# Fitting a helical minibinder to a Pop8-like protein

The target was a ribonucleases P/MRP subunit Pop8-like domain-containing protein from Apatococcus, or possibly one domain of it. Its binding site ran from a largely nonpolar helical surface to neighbouring strands and loops bearing polar and charged side chains.

Target sequence: MNDAEAKELPGRPKGTPRCLSSSQTTLQLAVLFEGRERTLRQQALAKLLQASLKQLYGVIGGAVAFDILSYDEMSASARIQVNSRDELKLKTAAAVVSSHQGTPCLIQVRPTLPLS

The starting design, a 67-residue minibinder: EREREREREREARERYRRIMKALSDLIKAIFKAGDDEDEEELQQLLYELLLSLNEEYWRAIERAREQ

Here is the predicted structure of the unmutated complex.
């Protein structure tokens, strides 16, 4: 794998995220494990979210592009950027996660409180 | 006493898993094809239900861990 492909733009993670010109929102996520205090790697969080999206919405509907902007491995907390049109899908996929590698866990999404 | 509490926790955990699985299966069945504007309100409702379930259940688990 090379990091010099002409298709990749500066400042983006590896992969093909959408251009930042579209409406974006930032979510705060934290992972809690039930039995033991476990660390969770950034890539594992991304895989958990991707697997849940695929499970709920299928291969096509679950192909949601998101970027992990920052990740704190000690607290298992992440700031994730996603297109606003996909925010609800991502939040729902996170809320459905109940285990990782057989260990019960919960992904908490910091609520964007609906203000009326 | 403590054995009854452990049994209640186990039953609550099993009920939570069944409800979460049922909700996941329901979401999958409703939204399998992808984008549908008419389903946005339903997805929001299902998300709020999931959130409420998770908060109630995991709060109980965290309290038990502190004991």
């Amino acid at each position: 794998m090379n990091d010099a492909e002409a298709k990749e733009l500066p400042g983006r993670p590896k992969g093909t995220p959408r251009c930042l010109s579209s409406s974006q929102t930032t979510l705060q996520l934290a992972v809690l494990f039930e039995g033991r205090e476990r660390t969770l790697r950034q890539q594992a969080l991304a895989k958990l979210l991707q697997a849940s999206l695929k499970q709920l919405y299928g291969v096509i509907g679950g192909a949601v592009a998101f970027d992990i902007l920052s990740y704190d491995e000690m607290s298992a907390s992440a700031r994730i950027q996603v297109n606003s049109r996909d925010e609800l899908k991502l939040k729902t996929a996170a809320a459905v996660v109940s285990s990782h590698q057989g260990t019960p866990c919960l992904i908490q999404v910091r609520p964007t409180l609906p203000l009326s | 006493e403590r054995e009854r509490e452990r049994e209640r926790e186990r039953e609550a955990r099993e009920r939570y898993r069944r409800i979460m699985k049922a909700l996941s299966d329901l979401i999958k069945a409703i939204f399998k094809a992808g984008d549908d504007e008419d389903e946005e309100e339903l997805q929001q409702l299902l998300y709020e239900l999931l959130l409420s379930l998770n908060e109630e259940y995991w709060r109980a688990i965290e309290r038990a861990r502190e004991q």

The site's helices included Leu56, Tyr57, Leu88, Thr92, Ala95 and Val96. Its strands supplied Leu32, Leu106 and Val109, and its loops Glu34, Arg36 and Ser98. The binder laid two helices across this surface.

All structures and binding effects described here were computed, not measured. Each candidate was built on and compared with the working design, the best one up to that point. Changes always refer to the binder.

## The Glu34 loop and its surroundings

The first candidate combined E9L and W58R. Glu9, on helix 1, had no lasting target contact, while Trp58, on helix 2, lay against the target's Phe33, Glu34, Cys105 and Leu106. Predicted affinity was much higher, and both changes entered the working design. Leu9 rested on target Glu34, and Arg58 stretched along target Leu32, Leu106 and Gln108. Removing a negative charge near Glu34 may have helped, as may a more flexible side chain over the strands, but the effects were not separated.

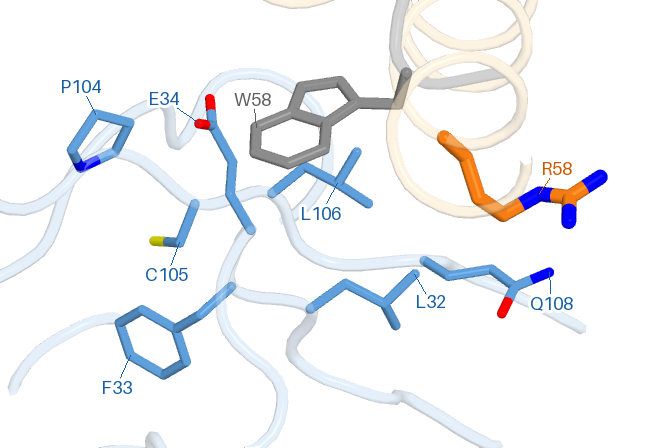
W58R, with the old side chain gray, the new one orange, and target residues including Leu32, Glu34, Leu106 and Gln108 blue. Only one of the repeated predictions is pictured each time, with dashes for its possible hydrogen bonds; the text goes by what most predictions agree on, which may be fewer bonds.

Next came R17K and Q44N. Arg17 on helix 1 grazed target Ser98 and Ser99, and Gln44 on helix 2 leaned on target Leu88. Predicted affinity hardly moved, so neither change was kept. Lys17 and Asn44 only brushed Ser98 and Leu88, respectively, suggesting that the longer originals had contributed little.

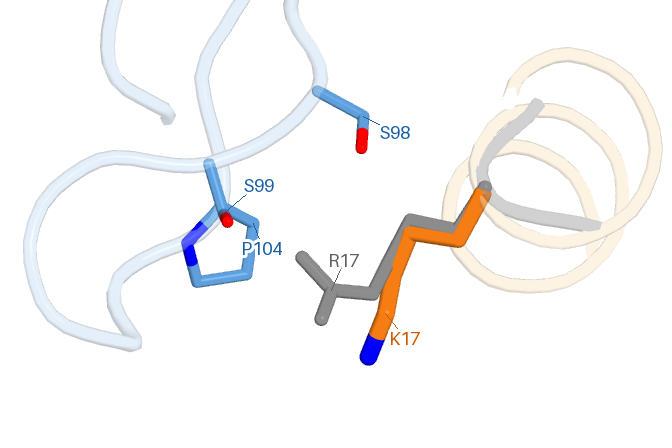
R17K beside target Ser98, Ser99 and Pro104.

L9I altered the leucine resting on target Glu34, while E55A removed a helix 2 glutamate that skimmed target Gln108. The modelled interface deteriorated sharply. Ile9 still met Glu34, Ala55 made no stable contact, and binder Tyr16 left target Leu106. Isoleucine suits helices less well than leucine, but the contacts did not explain so large a drop.

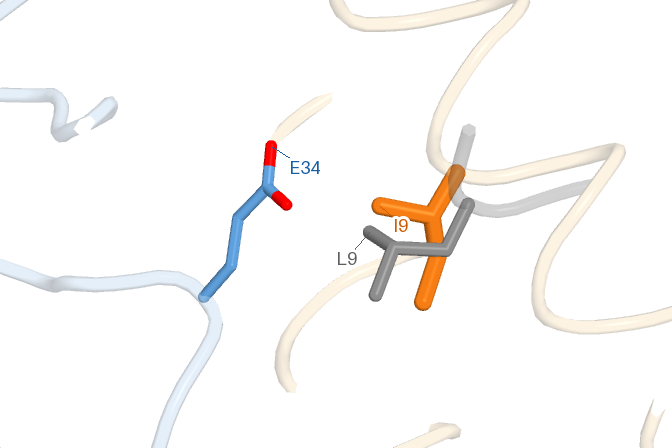
L9I next to target Glu34.

On helix 2, L51N and E62I replaced residues in marginal contact with target Val109 and Leu32, respectively. Affinity was expected to stay about level, and the working design stood. Asn51 remained just within reach of Val109, and Ile62 had no steady partner, so both positions seemed peripheral.

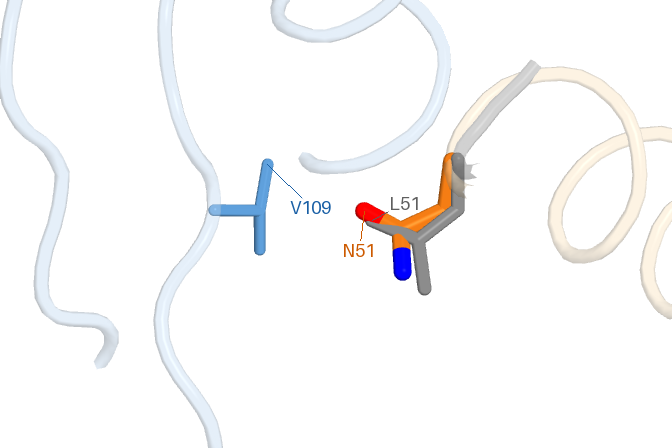
L51N near target Val109.

## Helix 2's tyrosines and the target's loops

Y47E and Y57M exchanged two tyrosines on helix 2. Tyr47 covered target Leu88, Lys91, Thr92 and Ala95, and binder Tyr57 hydrogen-bonded to target Glu34 while lying on Leu106. Predicted affinity was lower. The binder shifted, with Glu47 hydrogen-bonding to the target's Tyr57 but retaining only Leu88 and Thr92 of the old contacts. Met57 scarcely reached Leu106. Losing either ring could have been responsible.

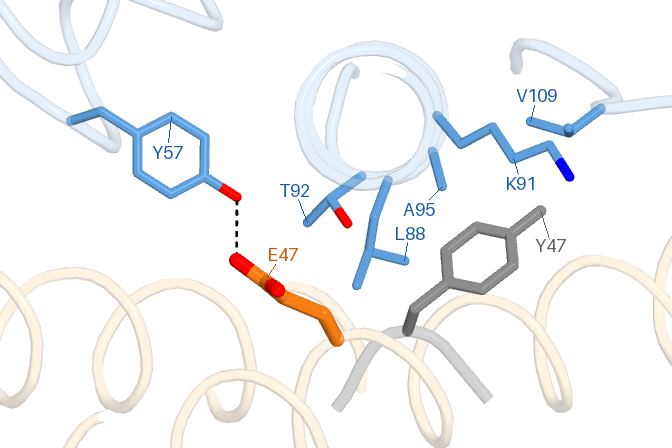
Y47E among target Tyr57, Leu88, Lys91, Thr92 and Ala95.

Another candidate paired R17Y with R65E. Arg17 sat loosely by target Ser98 and Ser99, while Arg65, near the end of helix 2, hydrogen-bonded to the target's Phe33 backbone and contacted Arg36. The pair was expected to reduce affinity. Tyr17 gained a hydrogen bond to the Ser98 backbone, but binder Tyr16 lost its packing against target Ser98 and Leu106. Glu65 stayed against Arg36 without the Phe33 bond. Those losses may have outweighed any relief from repulsion between the arginines.

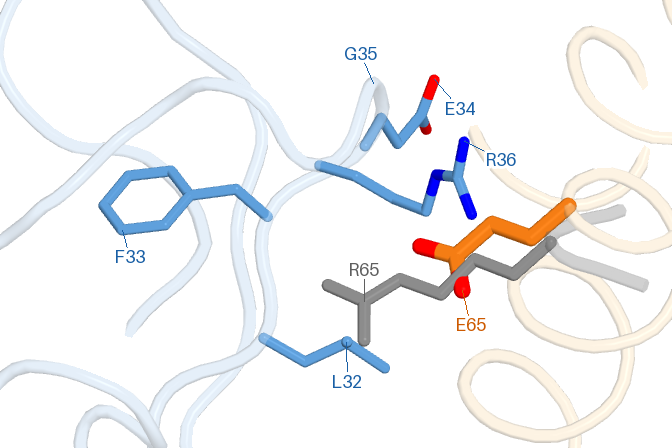
R65E alongside the target segment from Leu32 to Arg36.

F31L trimmed a helix 1 ring lying on target Tyr57, and Y47Q replaced the ring spanning target Leu88, Lys91, Thr92 and Ala95. The modelled interface deteriorated. Leu31 kept its contact, while Gln47 touched Leu88 and hydrogen-bonded to Thr92. The new bond probably did not repay the lost nonpolar coverage, though either change could have contributed.

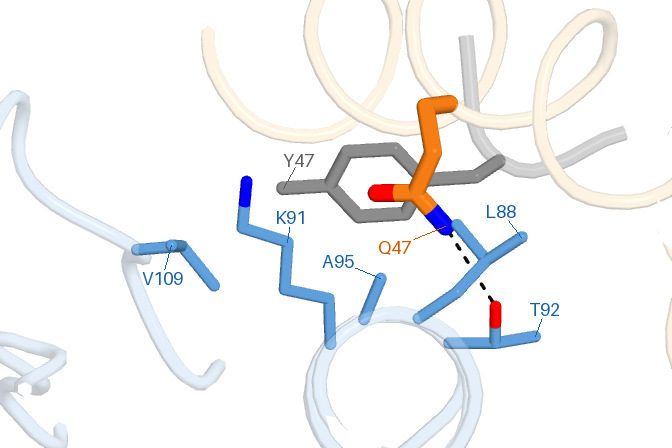
Y47Q facing target Leu88, Lys91, Thr92 and Ala95.

R17K, beside target Ser98 and Ser99, returned with Y57L, which replaced the binder tyrosine engaging target Glu34 and Leu106. Predicted affinity was far lower. Lys17 again grazed Ser98, while Leu57 lost the Glu34 hydrogen bond and most of the Leu106 contact. Since R17K had been tolerated in another pairing, the missing tyrosine was the likelier cause.

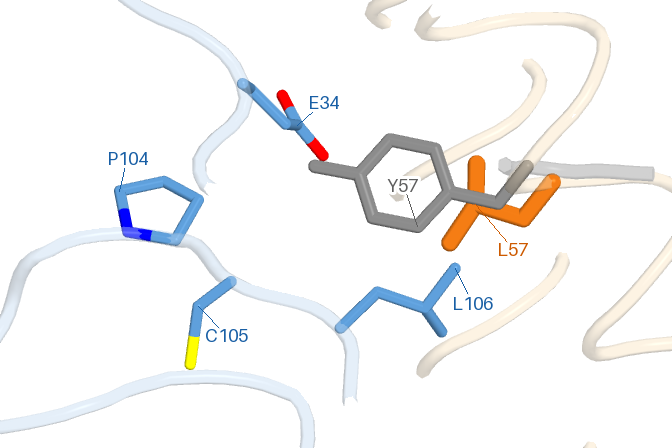
Y57L in the binder, with target Glu34, Pro104, Cys105 and Leu106.

Y16H and R17Q changed neighbours on helix 1. Tyr16 hydrogen-bonded to the target's Ala95 backbone and touched Ser98 and Leu106, while Arg17 skimmed the serine loop. The modelled interface improved, and both changes were carried forward. His16 kept the Ser98 contact, and Gln17 stayed peripheral. Binder Asn54 now bonded to the Ala95 backbone, and binder Met20 reached Ser98, so the smaller ring may have let nearby residues settle in.

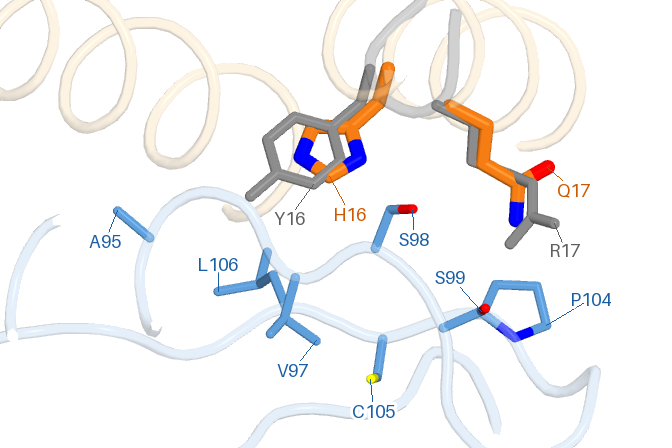
Y16H and R17Q by target Ala95, Ser98, Ser99, Pro104 and Leu106.

## Around Leu56 and the rim of the site

R13V and S24Y both fell on helix 1. Arg13 formed a salt bridge with target Glu34 and touched Pro104, while Ser24 lightly met target Gln55, Leu56 and Val96. Together they were expected to reduce affinity greatly. Tyr24 pressed against those same neighbours and hydrogen-bonded to target Ser52, but Val13 kept only Pro104. Glu34 also lost its contact with binder Leu9 and its hydrogen bond from binder Tyr57. Disruption of that cluster was a plausible cause, as was crowding at position 24.

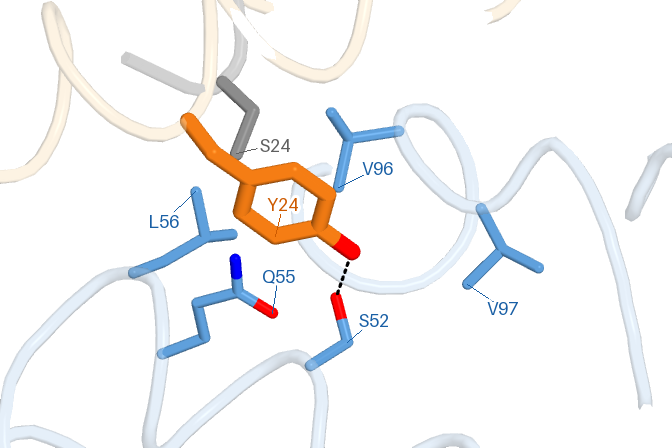
S24Y amid target Ser52, Gln55, Leu56 and Val96.

E40S and Q44N shortened two helix 2 residues by target Leu88, which Glu40 grazed and Gln44 touched more fully. The modelled interface was essentially unchanged, and the pair was set aside. Both replacements made only glancing contact with Leu88, again suggesting a tolerant edge.

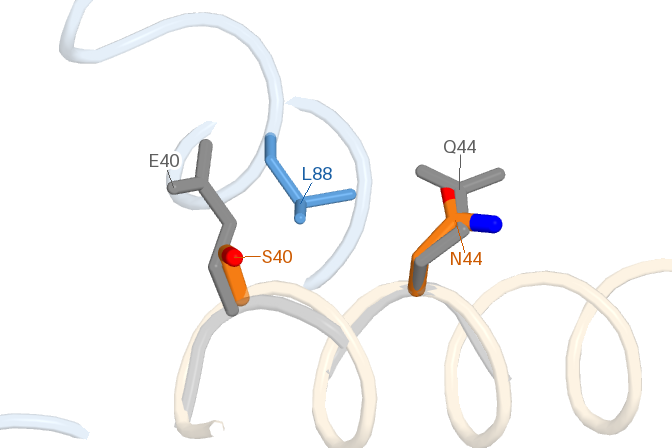
Q44N and E40S near target Leu88.

L9N and I27D put polar groups on helix 1, where Leu9 had met target Glu34 and Ile27 had rested against target Leu56 and Tyr57. Predicted affinity came out much lower. Asn9 hardly reached Glu34, and Asp27 hydrogen-bonded to that tyrosine but left Leu56. Burying a charge means stripping away its water, a cost that may have added to the lost packing.

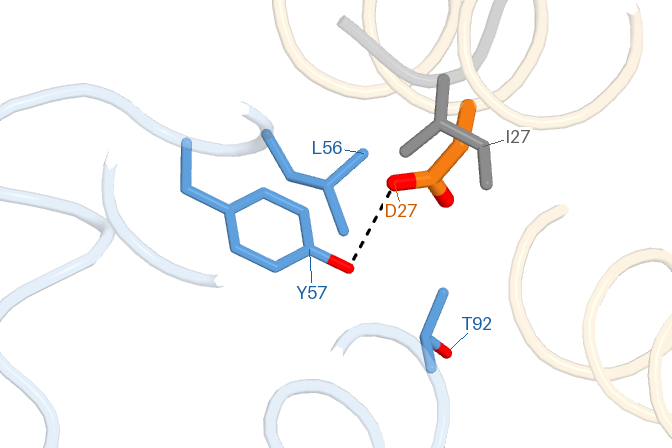
I27D opposite target Leu56, Tyr57 and Thr92.

H16L replaced the histidine on target Ser98, and R65Y the arginine bonded to the target's Phe33 backbone. This combination was expected to reduce affinity. Leu16 moved to target Val96, and Tyr65 lay on target Glu34 without the backbone bond. Both replacements tried at position 65 had lost that bond, hinting at its value, though neither was tested alone.

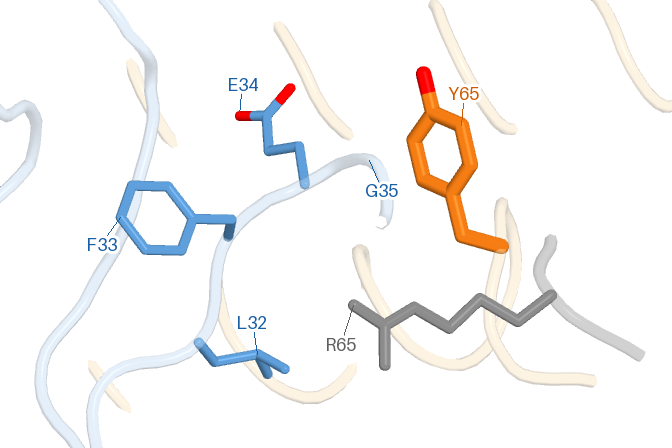
R65Y beside target Leu32, Phe33, Glu34 and Gly35.

## The helical face around Thr92

K28R changed a helix 1 lysine that brushed target Gln55 and Leu56, while L50F enlarged a helix 2 leucine seated on target Ala95 and Val96. The modelled interface deteriorated badly. Yet Arg28 gained a hydrogen bond to the Gln55 backbone, and Phe50 added target Thr92. The contacts gave no clear explanation, although the ring may have been too bulky.

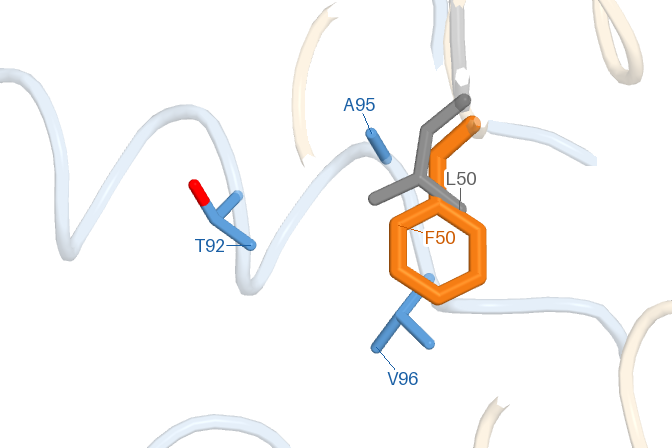
L50F over target Thr92, Ala95 and Val96.

L9R was tried with Q43K. Leu9 adjoined target Glu34, and Gln43 on helix 2 nestled against target Tyr57 and Leu88, hydrogen-bonding to the former and to the latter's backbone. Much lower predicted affinity followed. Arg9 found no steady partner despite the nearby glutamate, and Lys43 merely grazed Leu88. Both charged side chains may have preferred water to the interface.

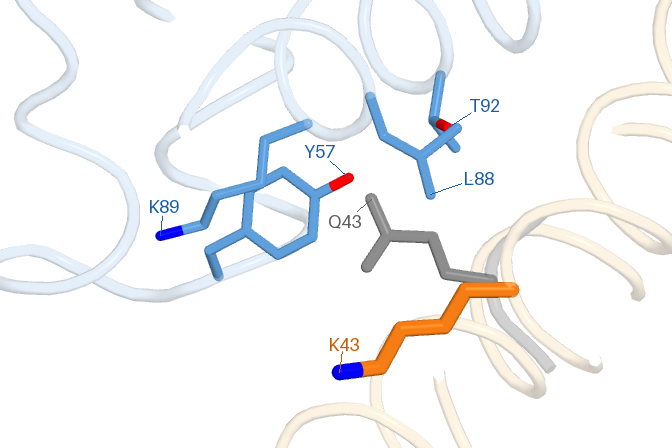
Q43K with target Tyr57, Leu88, Lys89 and Thr92.

L9H and I27Y revisited the leucine on target Glu34 and the isoleucine on target Leu56 and Tyr57. The changes were expected to reduce affinity substantially. His9 made no lasting contact, and Tyr27 retained only the target tyrosine. As with L9N and I27D, packing was lost at both positions, which suggested that the original aliphatic shapes fitted better.

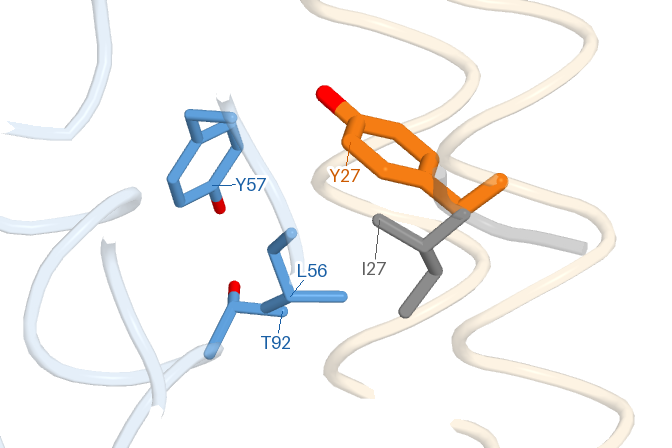
I27Y near target Leu56, Tyr57 and Thr92.

E40M altered the glutamate at the fringe of target Leu88, and Y47L the tyrosine then covering target Leu88, Lys91 and Ala95. Predicted affinity was similar, leaving the working design in place. Met40 remained marginal, while Leu47 held Leu88 and Lys91. Set beside the glutamate and glutamine candidates, this suggested that nonpolar character mattered more at position 47 than a ring did.

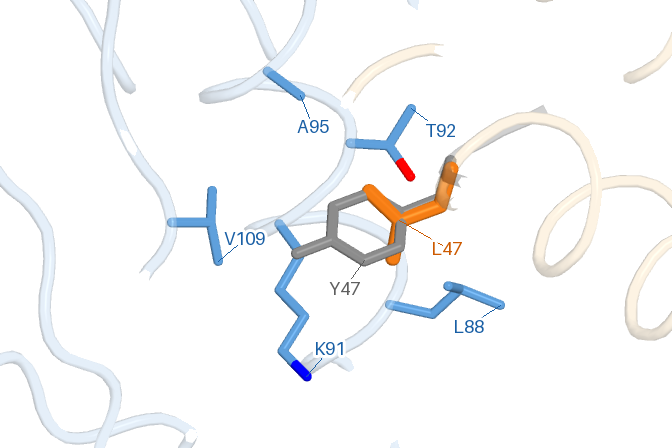
Y47L facing target Leu88, Lys91, Ala95 and Val109.

Q43L and Y47F replaced the glutamine bonded to target Tyr57 and the Leu88 backbone, and the tyrosine over target Leu88, Lys91 and Ala95. The pair was expected to enhance affinity and joined the working design. Leu43 fitted against target Tyr57, Leu88, Lys89 and Thr92, while Phe47 kept the old ring's contacts and added Thr92 and Val109. Broader packing, with fewer polar groups to bury, probably outweighed the lost hydrogen bonds, though neither change could be credited alone.

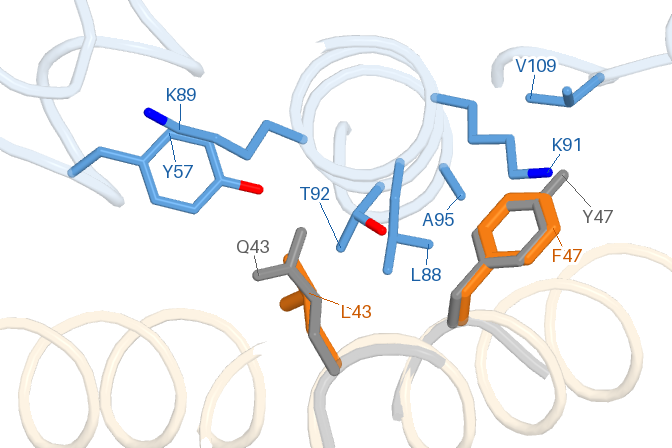
Y47F and Q43L among target Tyr57, Leu88, Lys89, Lys91, Thr92, Ala95 and Val109.

L53A and A64F changed two helix 2 residues without stable target contacts. The modelled interface was about as good as before, and neither change was adopted. The replacements did not engage the target either, which likely explained the indifference.

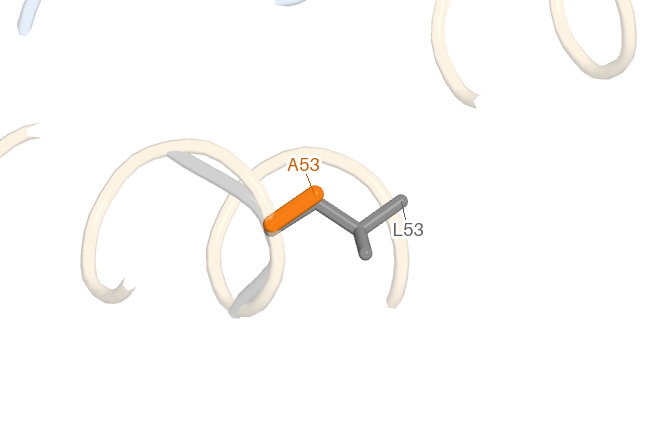
L53A, with no target residue close enough to be drawn.

## The interface as a whole

The best design overall carried E9L, Y16H, R17Q, Q43L, Y47F and W58R. Its predicted affinity was far higher than the starting design's, and its interface was modelled with confidence.

Final sequence: ERERERERLREARERHQRIMKALSDLIKAIFKAGDDEDEEELLQLLFELLLSLNEEYRRAIERAREQ

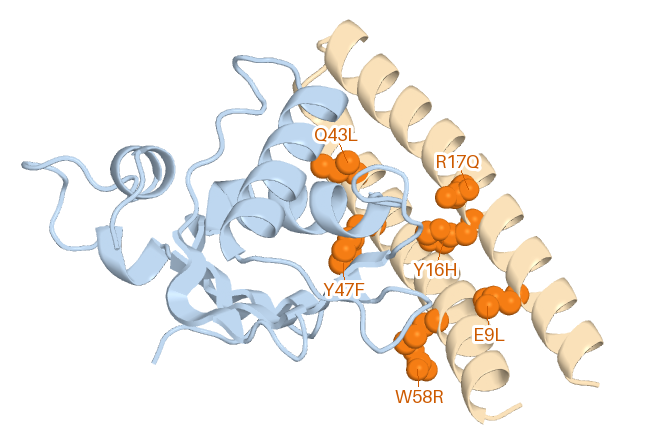
The final complex, with the target pale blue, the binder pale orange and side chains that differ from the start as orange spheres.

Against the target's helices, the predictions favored a nonpolar binder surface: Met20, Ile27 and Phe31 on helix 1, and Leu43, Phe47 and Leu50 on helix 2. Around target Glu34, they favored mixed chemistry from the binder, with Leu9 and Ile61 for packing, Arg13 for a salt bridge and Tyr57 for a hydrogen bond. Binder His16 lay on target Ser98 and binder Arg58 along the strands, while Asn54 and Arg65 hydrogen-bonded to the target's backbone. Binder positions 40, 44, 51, 53, 62 and 64 tolerated the replacements tried.

Because changes came in pairs, lessons about single positions remained inferences. The predictions disfavored candidates that put a charge at binder position 27, 43 or 47, added a ring at 24, 27 or 50, or replaced the binder's Leu9, Arg13, Tyr57 or Arg65. An extra hydrogen bond often failed to rescue such a candidate. They favored well-fitted nonpolar side chains on the helical face, with the polar contacts around the Glu34 loop left intact.